The starting design is an antibody Fv modelled against an Lrp/AsnC family transcriptional regulator from the Terrabacteria group. All structures and binding outcomes here are computed predictions, not measurements.

Target: MKAYMFINAMRGQSLALTKAIRVVGGVTGADAITGDYDIVAMVEARDLADLRTTMAGVQAIDGILKTTTCMVLSD

Starting design: VH: EVQLVESGGGLVQPGGSLRLSCAASGFTLTARFIHWVRQAPGKGLEWVGAILPIVGNTNYADSVKGRFTISADTSKNTAYLQMNSLRAEDTAVYYCARLVIPRGNPLLYYWGQGTLVTVSS VL: DIQMTQSPSSLSASVGDRVTITCRASQVIGSYLAWYQQKPGKAPKLLIYAASNLASGVPSRFSGSGSGTDFTLTISSLQPEDFATYYCQQLYIFPYTFGQGTKVEIK

A model of the two together, with the target as the first chain:
């Protein structure tokens, strides 16, 4: 299963936090972006339990102000 | 229980160097911003800088840039403040502090007891 | 850098008085402001975060208000344990600057 995490970061820290998010297990990509969110992370997991573990790992990184997780709908 | 303990303060001559330690317990500092804040005797609080250890990202106040270096040793769960080219105005109690972000709002909640650095001839 | 200006620098008050301390930011910081209490020889203690939220274990006589650039800490009825120095801090962007402090003394 696949999800996107949209993240707001402490001002001026998006690039540092993007690097930190990339080291979390289950994160397959992360980029600093423009718009309403500062960072987007792509998450892949075997099941919902693994997804929750990856989300918790990302959320444990300090400097994250807000996260919104969007599940990818198949078909 | 979250604790931060500073050590390494003392008397040093102008132009000298000193390294402070901030030992963390009750949490792993690897993915946390660790901040240094100082207070000159009888004066207010001054933010010195911060590190995010997992990536080694550092930020400094202009008053210490080029003279102070913040680092961390994650295997020892300890952050460091290396102070070089010390000046009399660097005389202060140095605190380390940990940020928390309740509902997306940063604040410095956990503070150590402080360690005194005296820069004097 | 964002400069934080507290007013007054010191004040004398009696137990039971209403005390008001102001903090002004040199640019808009939203509600990214904290208030701390510090007693001699001690580390600062959080009172208020996000301009108006009372920290856990802080008495309800403390309150904060404001947003943008102008902020206020109020002590509704001063108690003996409230004689201390108070600091605001902006947490909008590094460097996380403090106000110069307000010392509240016994009249």
């Amino acid at each position: 299963m696949k999800a996107y995490m949209f993240i707001n970061a402490m001002r001026g820290q998006s690039l540092a936090l993007t690097k930190a998010i990339r080291v979390v297990g289950g994160v397959t990509g992360a980029d600093a972006i423009t718009g309403d969110y500062d960072i987007v992370a792509m998450v892949e997991a075997r099941d919902l339990a693994d997804l929750r573990t990856t989300m918790a790992g990302v959320q444990a990184i300090d400097g994250i102000l807000k996260t919104t997780t969007c599940m990818v709908l198949s078909d | 229980e979250v604790q931060l303990v500073e050590s390494g303060g003392g008397l040093v001559q102008p132009g000298g160097s000193l390294r402070l330690s901030c030992a963390a317990s009750g949490f792993t500092l690897t993915a946390r911003f660790i901040h240094w804040v100082r207070q000159a005797p009888g004066k207010g609080l001054e933010w010195v800088g911060a590190i995010l250890p997992i990536v080694g990202n550092t930020n400094y106040a202009d008053s210490v840039k080029g003279r102070f270096t913040i680092s961390a040793d994650t295997s020892k769960n300890t952050a460091y403040l290396q102070m070089n080219s010390l000046r009399a105005e660097d005389t202060a109690v140095y605190y380390c502090a940990r940020l928390v972000i309740p509902r997306g709002n940063p604040l410095l909640y956990y503070w150590g007891q402080g360690t005194l650095v005296t820069v004097s001839s | 850098d964002i400069q934080m200006t507290q007013s007054p620098s010191s004040l004398s008050a009696s137990v039971g008085d209403r005390v008001t301390i102001t903090c002004r930011a040199s640019q808009v910081i939203g509600s990214y402001l904290a208030w701390y209490q510090q007693k001699p020889g001690k580390a600062p203690k959080l009172l208020i975060y996000a301009a108006s939220n009372l920290a856990s274990g802080v008495p309800s006589r403390f309150s904060g208000s404001g947003s943008g650039t102008d902020f206020t800490l109020t002590i509704s009825s001063l108690q003996p344990e409230d004689f201390a120095t108070y600091y605001c801090q902006q947490l909008y962007i590094f460097p996380y600057t403090f106000g110069q402090g307000t010392k509240v003394e016994i009249k």

H: and L: mark heavy- and light-chain residues, numbered sequentially along each chain; target residues have no prefix. Each candidate is compared with the parent, the best design so far.

In CDR-H1, H:A31 and H:F33 hydrogen-bond through their backbones to D62 in a target loop, with H:R32 alongside. In CDR-H2, H:I54 and H:V55 cover a helix at K19, A20 and V23, while H:N57 hydrogen-bonds to Q13. CDR-H3 reaches M10, G63 and the strand residue L65, and CDR-L3 meets the loop bearing M10, R11 and Q13.

## Candidate 1

Does H:R32K + H:F33N + H:L99V make the Fv a weaker binder? Yes, it is predicted to be weaker, so the parent stays.

H:K32 gains a salt bridge to D62, but H:N33 gives up the phenyl ring's contacts with M10, Q13 and G63. H:V99 shifts from M10 to D62, and CDR-H3 loses hold of L65. The lost nonpolar contact may outweigh the new charge pair.

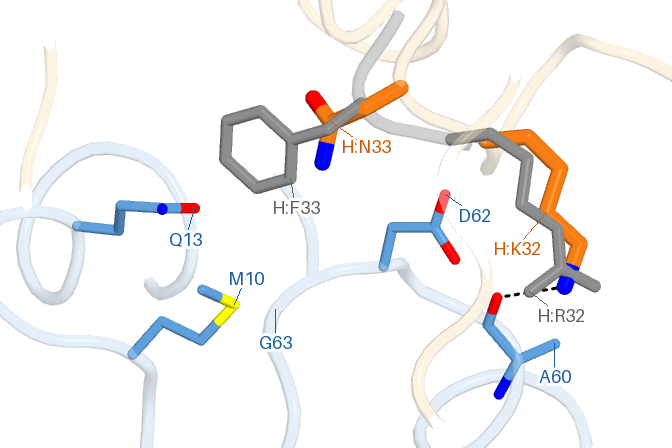
H:F33N and H:R32K beside M10, Q13, A60, D62 and G63, with old side chains gray, new ones orange and target residues blue. In every panel, a dashed line is a polar contact in that particular model; the text counts only contacts that most of the models share.

## Candidate 2

True or false: H:N57Y + H:R103K + H:G104R would favor binding. False; predicted binding is far worse, and the edits are dropped.

No reliable pose emerges. In the parent, H:N57 sits against Q13 and A16, where a tyrosine may not fit. The other two positions only graze L65.

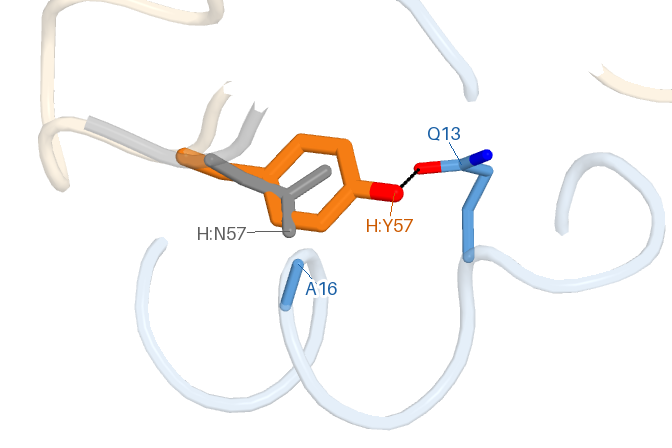
H:N57Y near Q13 and A16.

## Candidate 3

H:I101R + H:R103I + L:F94Q: keep or toss? Toss; binding is expected to worsen sharply.

The Fv cannot be placed with confidence. H:I101 lies against G63 and L65 in the parent, and L:F94 against M10 and Q13, so making both polar plausibly strips away useful hydrophobic contact.

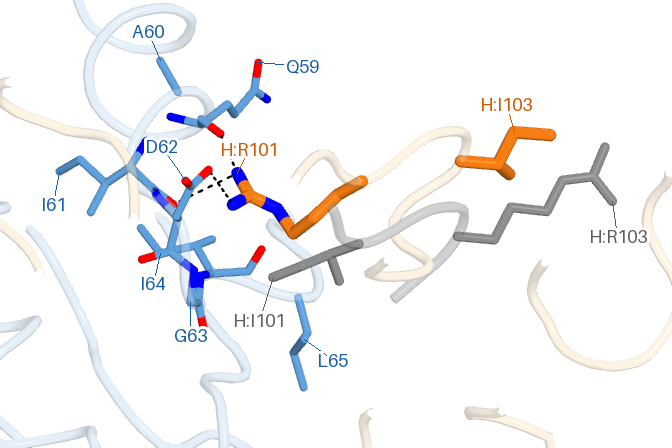
H:I101R and H:R103I near the target stretch from Q59 to L65.

## Candidate 4

How would H:F33Q + H:I101V + H:P106V change engagement with the target? Predicted engagement is about the same, and the parent stays.

H:Q33 lets go of Q13 and G63 but still reaches M10 and adds a hydrogen bond to the D62 backbone. H:V101 retains L65, which H:V106 only brushes, and H:R32 gains a salt bridge to D62. Polar gains seem to offset looser packing.

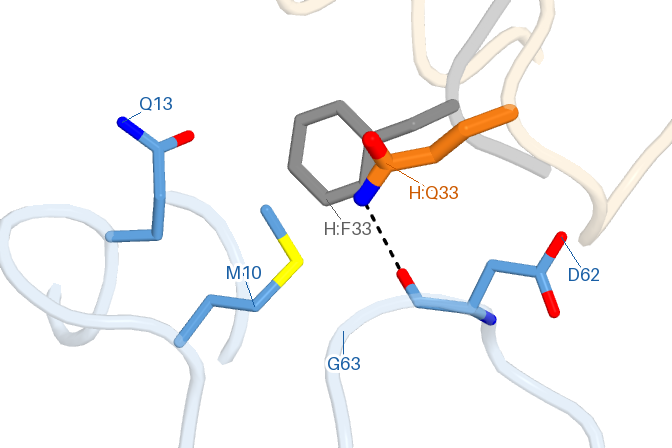
H:F33Q among M10, Q13, D62 and G63.

## Candidate 5

Does H:F33T + H:I101E + L:F94W weaken binding? Yes, the model predicts weaker binding, so nothing carries forward.

H:T33 adds a hydrogen bond to D62 but, like the earlier asparagine, falls short of M10. L:W94 also loses M10. H:E101 leaves L65 and, although it bonds to the G63 backbone, brings a negative charge close to D62, a likely source of repulsion.

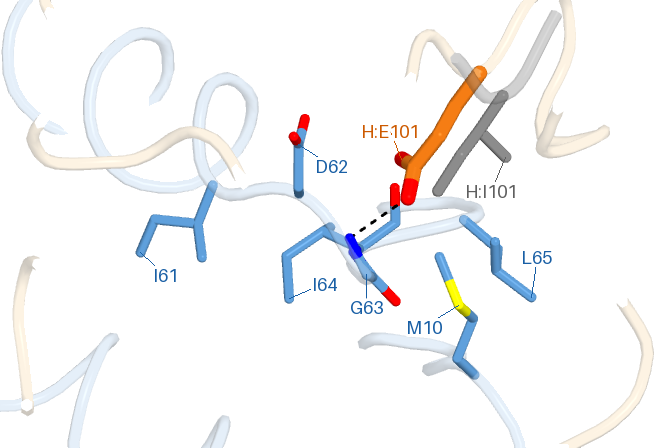
H:I101E near M10, D62, G63 and L65.

## Candidate 6

True or false: H:N57L + H:L99T would favor binding. False; the pair is predicted to disfavor it strongly and is discarded.

There is no trustworthy pose to inspect. Leucine cannot make the hydrogen bond from H:N57 to Q13, and threonine offers M10 less nonpolar surface than H:L99 does. Either change could matter.

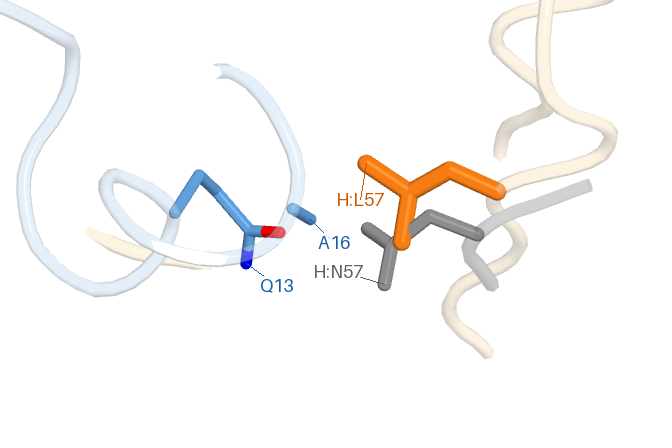
H:N57L near Q13 and A16.

## Candidate 7

Keep or toss H:N57S + H:R103V + H:G104D? Keep; predicted binding improves, making this the new parent.

The gains appear at unedited positions. H:S57 only skims Q13 and A16, and neither H:V103 nor H:D104 holds a lasting contact. However, H:N59 takes over the hydrogen bond to Q13, H:R32 bonds to the A60 backbone, and H:R98 forms a salt bridge with D62. The edits may let the loops settle differently, which also suggests that position 57 needs smallness more than its original hydrogen bond.

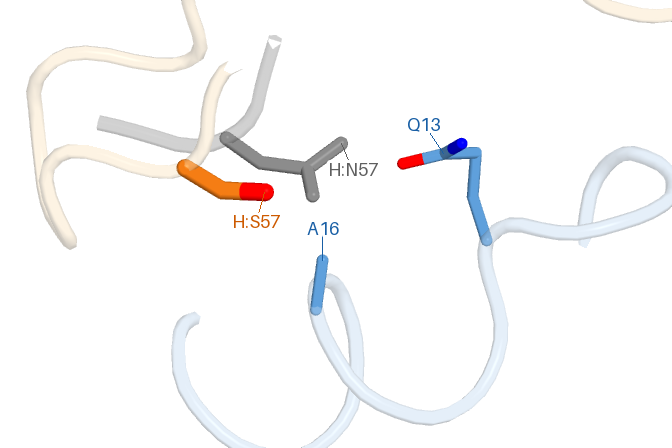
H:N57S near Q13 and A16.

## Candidate 8

How would H:I54F + H:V55Q + H:R98Y change engagement? It is predicted to weaken greatly, and the parent stands.

No dependable pose is found. The edits put a bulky ring and a polar amide where aliphatic side chains meet the helix around A20. They also remove the arginine paired with D62.

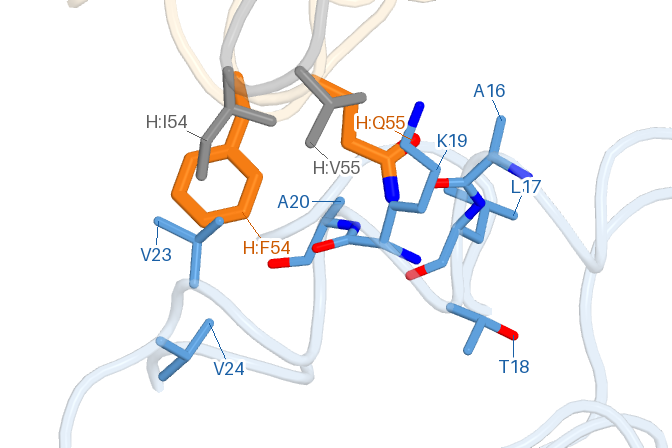
H:V55Q and H:I54F near K19, A20 and V23, with the variant laid onto the parent's pose.

## Candidate 9

Does H:A31F + H:F33Y + L:Y92K make a weaker binder? Yes, a far weaker one by prediction, so it is set aside.

H:F31 preserves the contacts with I61 and D62, and H:Y33 even adds a hydrogen bond to Q13. The visible loss is at R11, which L:Y92 rests against and L:K92 scarcely reaches. Repulsion between lysine and arginine is plausible, though the larger heavy-chain residues may contribute.

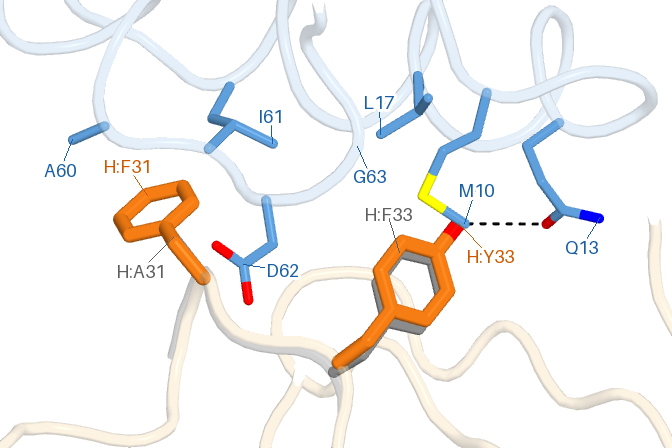
H:F33Y and H:A31F near M10, Q13, I61 and D62.

## Candidate 10

True or false: H:S57K + H:R98N + H:V100D would favor binding. False; computed binding falls steeply, and the parent is retained.

The model settles on no convincing pose. The salt bridge from H:R98 is no longer possible, and an acid replaces H:V100 at the fringe of the acidic D62. Position 57 again receives a larger side chain.

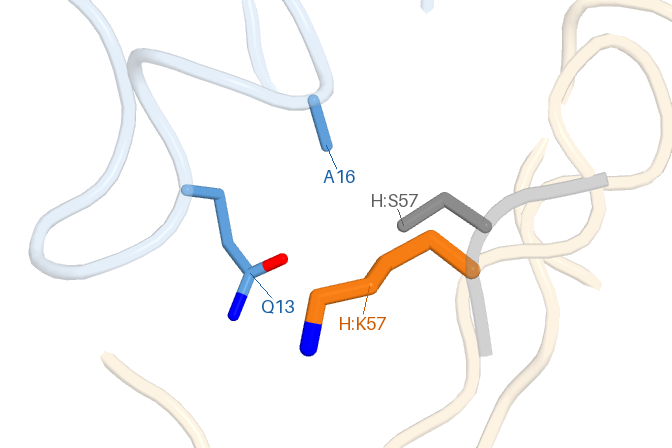
H:S57K near Q13 and A16.

## Candidate 11

H:A31I + L:Y96F: keep or toss? Keep; modelled binding improves, and both edits join the parent.

H:I31 retains the I61 contact and the backbone bond to D62 while extending to A60, which the earlier phenylalanine did not. L:F96 stays against M10, whose nonpolar side chain may suit a ring without a hydroxyl. H:R32 also gains a salt bridge to D62, although H:F33 slips off M10. The two edits share the credit.

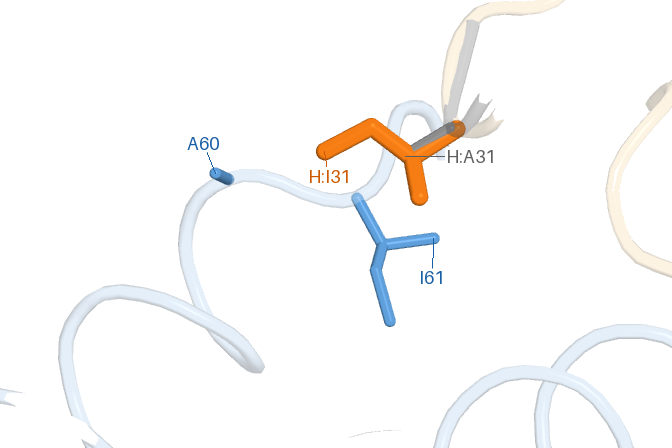
H:A31I beside A60 and I61.

## Candidate 12

How would H:I54V + L:G30R + L:Y92E change engagement? It strengthens predicted engagement, and this candidate becomes the parent.

L:E92 still lies along R11 but replaces tyrosine's hydrogen bond with a salt bridge. The smaller H:V54 keeps both A20 and V23, L:R30 only brushes L65, and H:I101 gains contact with L65. The charge pair is the likeliest explanation and fits the poor result with lysine there, though it is not tested alone.

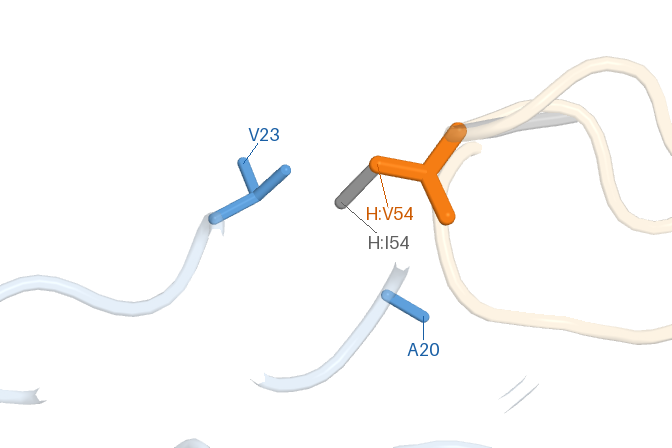
H:I54V against A20 and V23.

## Candidate 13

Does H:V103G + H:D104G + L:E92Y weaken binding? Yes, predicted binding is much weaker, so the edits are dropped.

L:Y92 returns to a hydrogen bond with R11 in place of the salt bridge. H:V103 touches L65 in the parent, and glycine loses that contact. Adjacent glycines may also loosen CDR-H3, consistent with H:R98 parting from D62 and H:I101 from M10.

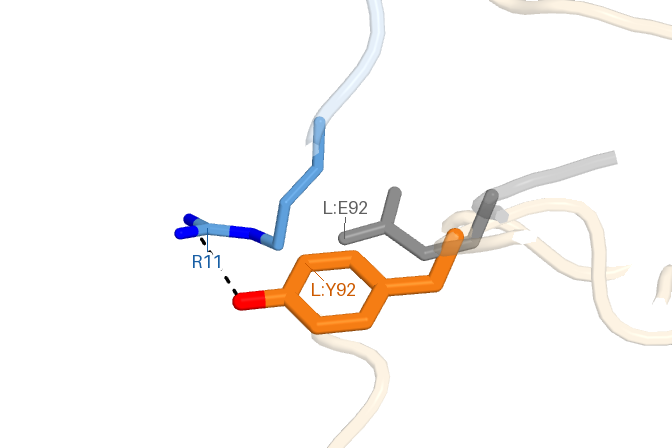
L:E92Y beside R11.

## Candidate 14

True or false: H:G56D + H:L99S + H:V103R would favor binding. False; it is expected to disfavor binding, and the parent remains.

H:D56, like the glycine before it, stays clear of the target, and H:R103 loses valine's contact with L65. H:S99 gains a hydrogen bond to D62, but both H:R32 and H:R98 lose their salt bridges to it, apparently a poor exchange.

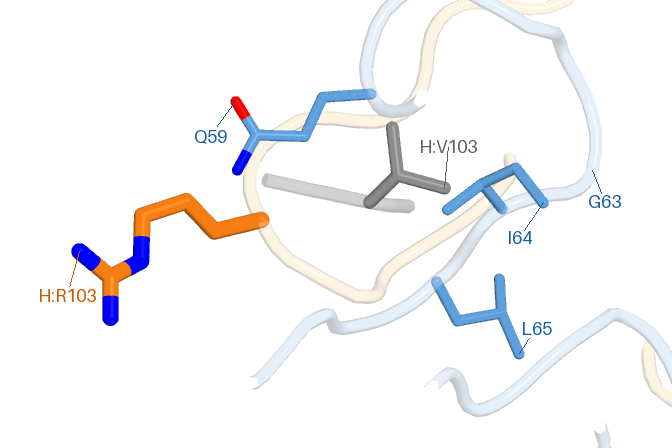
H:V103R near Q59, G63, I64 and L65.

## Candidate 15

Keep or toss H:L99S + L:L91V? Toss; predicted binding worsens greatly.

Neither leucine has a persistent target contact in the parent, nor does L:V91 gain one. Again H:S99 bonds to D62 while both arginine salt bridges vanish, and the repetition implicates the serine. The leucines may support the loops from within, but the contacts do not explain the larger drop.

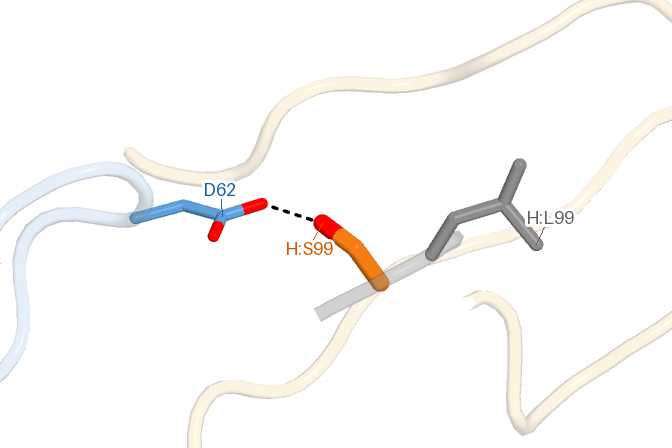
H:L99S beside D62.

## Candidate 16

How would L:A55Q + L:I93T change engagement? It leaves predicted engagement about unchanged, so the parent stays.

Light-chain position 55 remains away from the target. L:T93 keeps isoleucine's contact with R11 and adds a hydrogen bond to its backbone, while L:Q27 also bonds to R11. The contacts do not reveal why these additions bring no benefit.

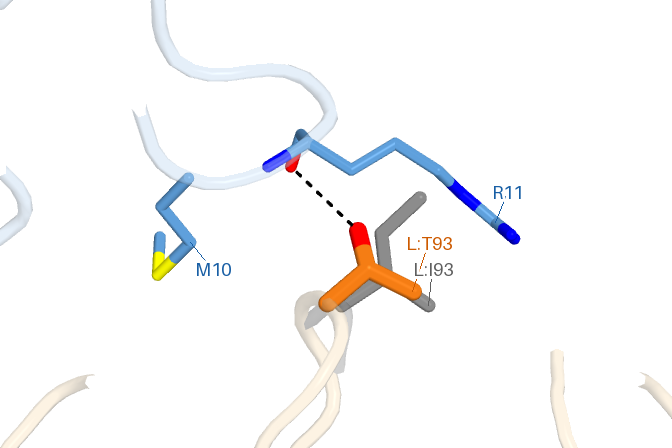
L:I93T near M10 and R11.

## The final design

The best design overall is candidate 12, which has a confidently modelled interface and is predicted to bind far better than the start. It carries H:A31I + H:I54V + H:N57S + H:R103V + H:G104D + L:G30R + L:Y92E + L:Y96F.

Final design: VH: EVQLVESGGGLVQPGGSLRLSCAASGFTLTIRFIHWVRQAPGKGLEWVGAILPVVGSTNYADSVKGRFTISADTSKNTAYLQMNSLRAEDTAVYYCARLVIPVDNPLLYYWGQGTLVTVSS VL: DIQMTQSPSSLSASVGDRVTITCRASQVIRSYLAWYQQKPGKAPKLLIYAASNLASGVPSRFSGSGSGTDFTLTISSLQPEDFATYYCQQLEIFPFTFGQGTKVEIK

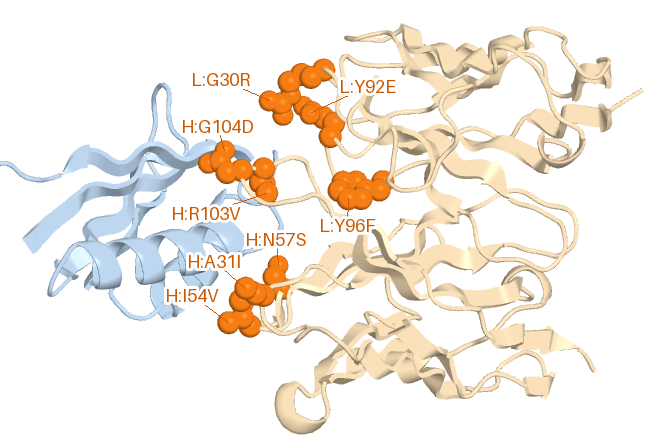
The whole final complex, with the target pale blue, the binder pale orange and side chains that differ from the start as orange spheres.

## What this target wants

Because the edits come in groups, preferences at single positions are inferences. The predictions favor complementary charges at two target loops: H:R32 and H:R98 around D62, and L:E92 opposite R11. Backbone hydrogen bonds from H:I31 and H:F33 also hold D62.

Around these anchors they favor mostly nonpolar contact: H:I31 on A60 and I61, H:V54 and H:V55 on the helix around A20, H:I101 and H:V103 on L65, and L:F94 and L:F96 on M10. Heavy-chain position 33 suits phenylalanine and seems to tolerate glutamine, position 57 does best small, and position 99 is best left as leucine.

On the heavy chain, the predictions argue against aromatics at 31 and 54, large side chains at 57, short polar ones at 33, charge at 101 and paired glycines at 103 and 104. They also disfavor like charges facing D62 or R11, and extra hydrogen bonds that come at the cost of salt bridges.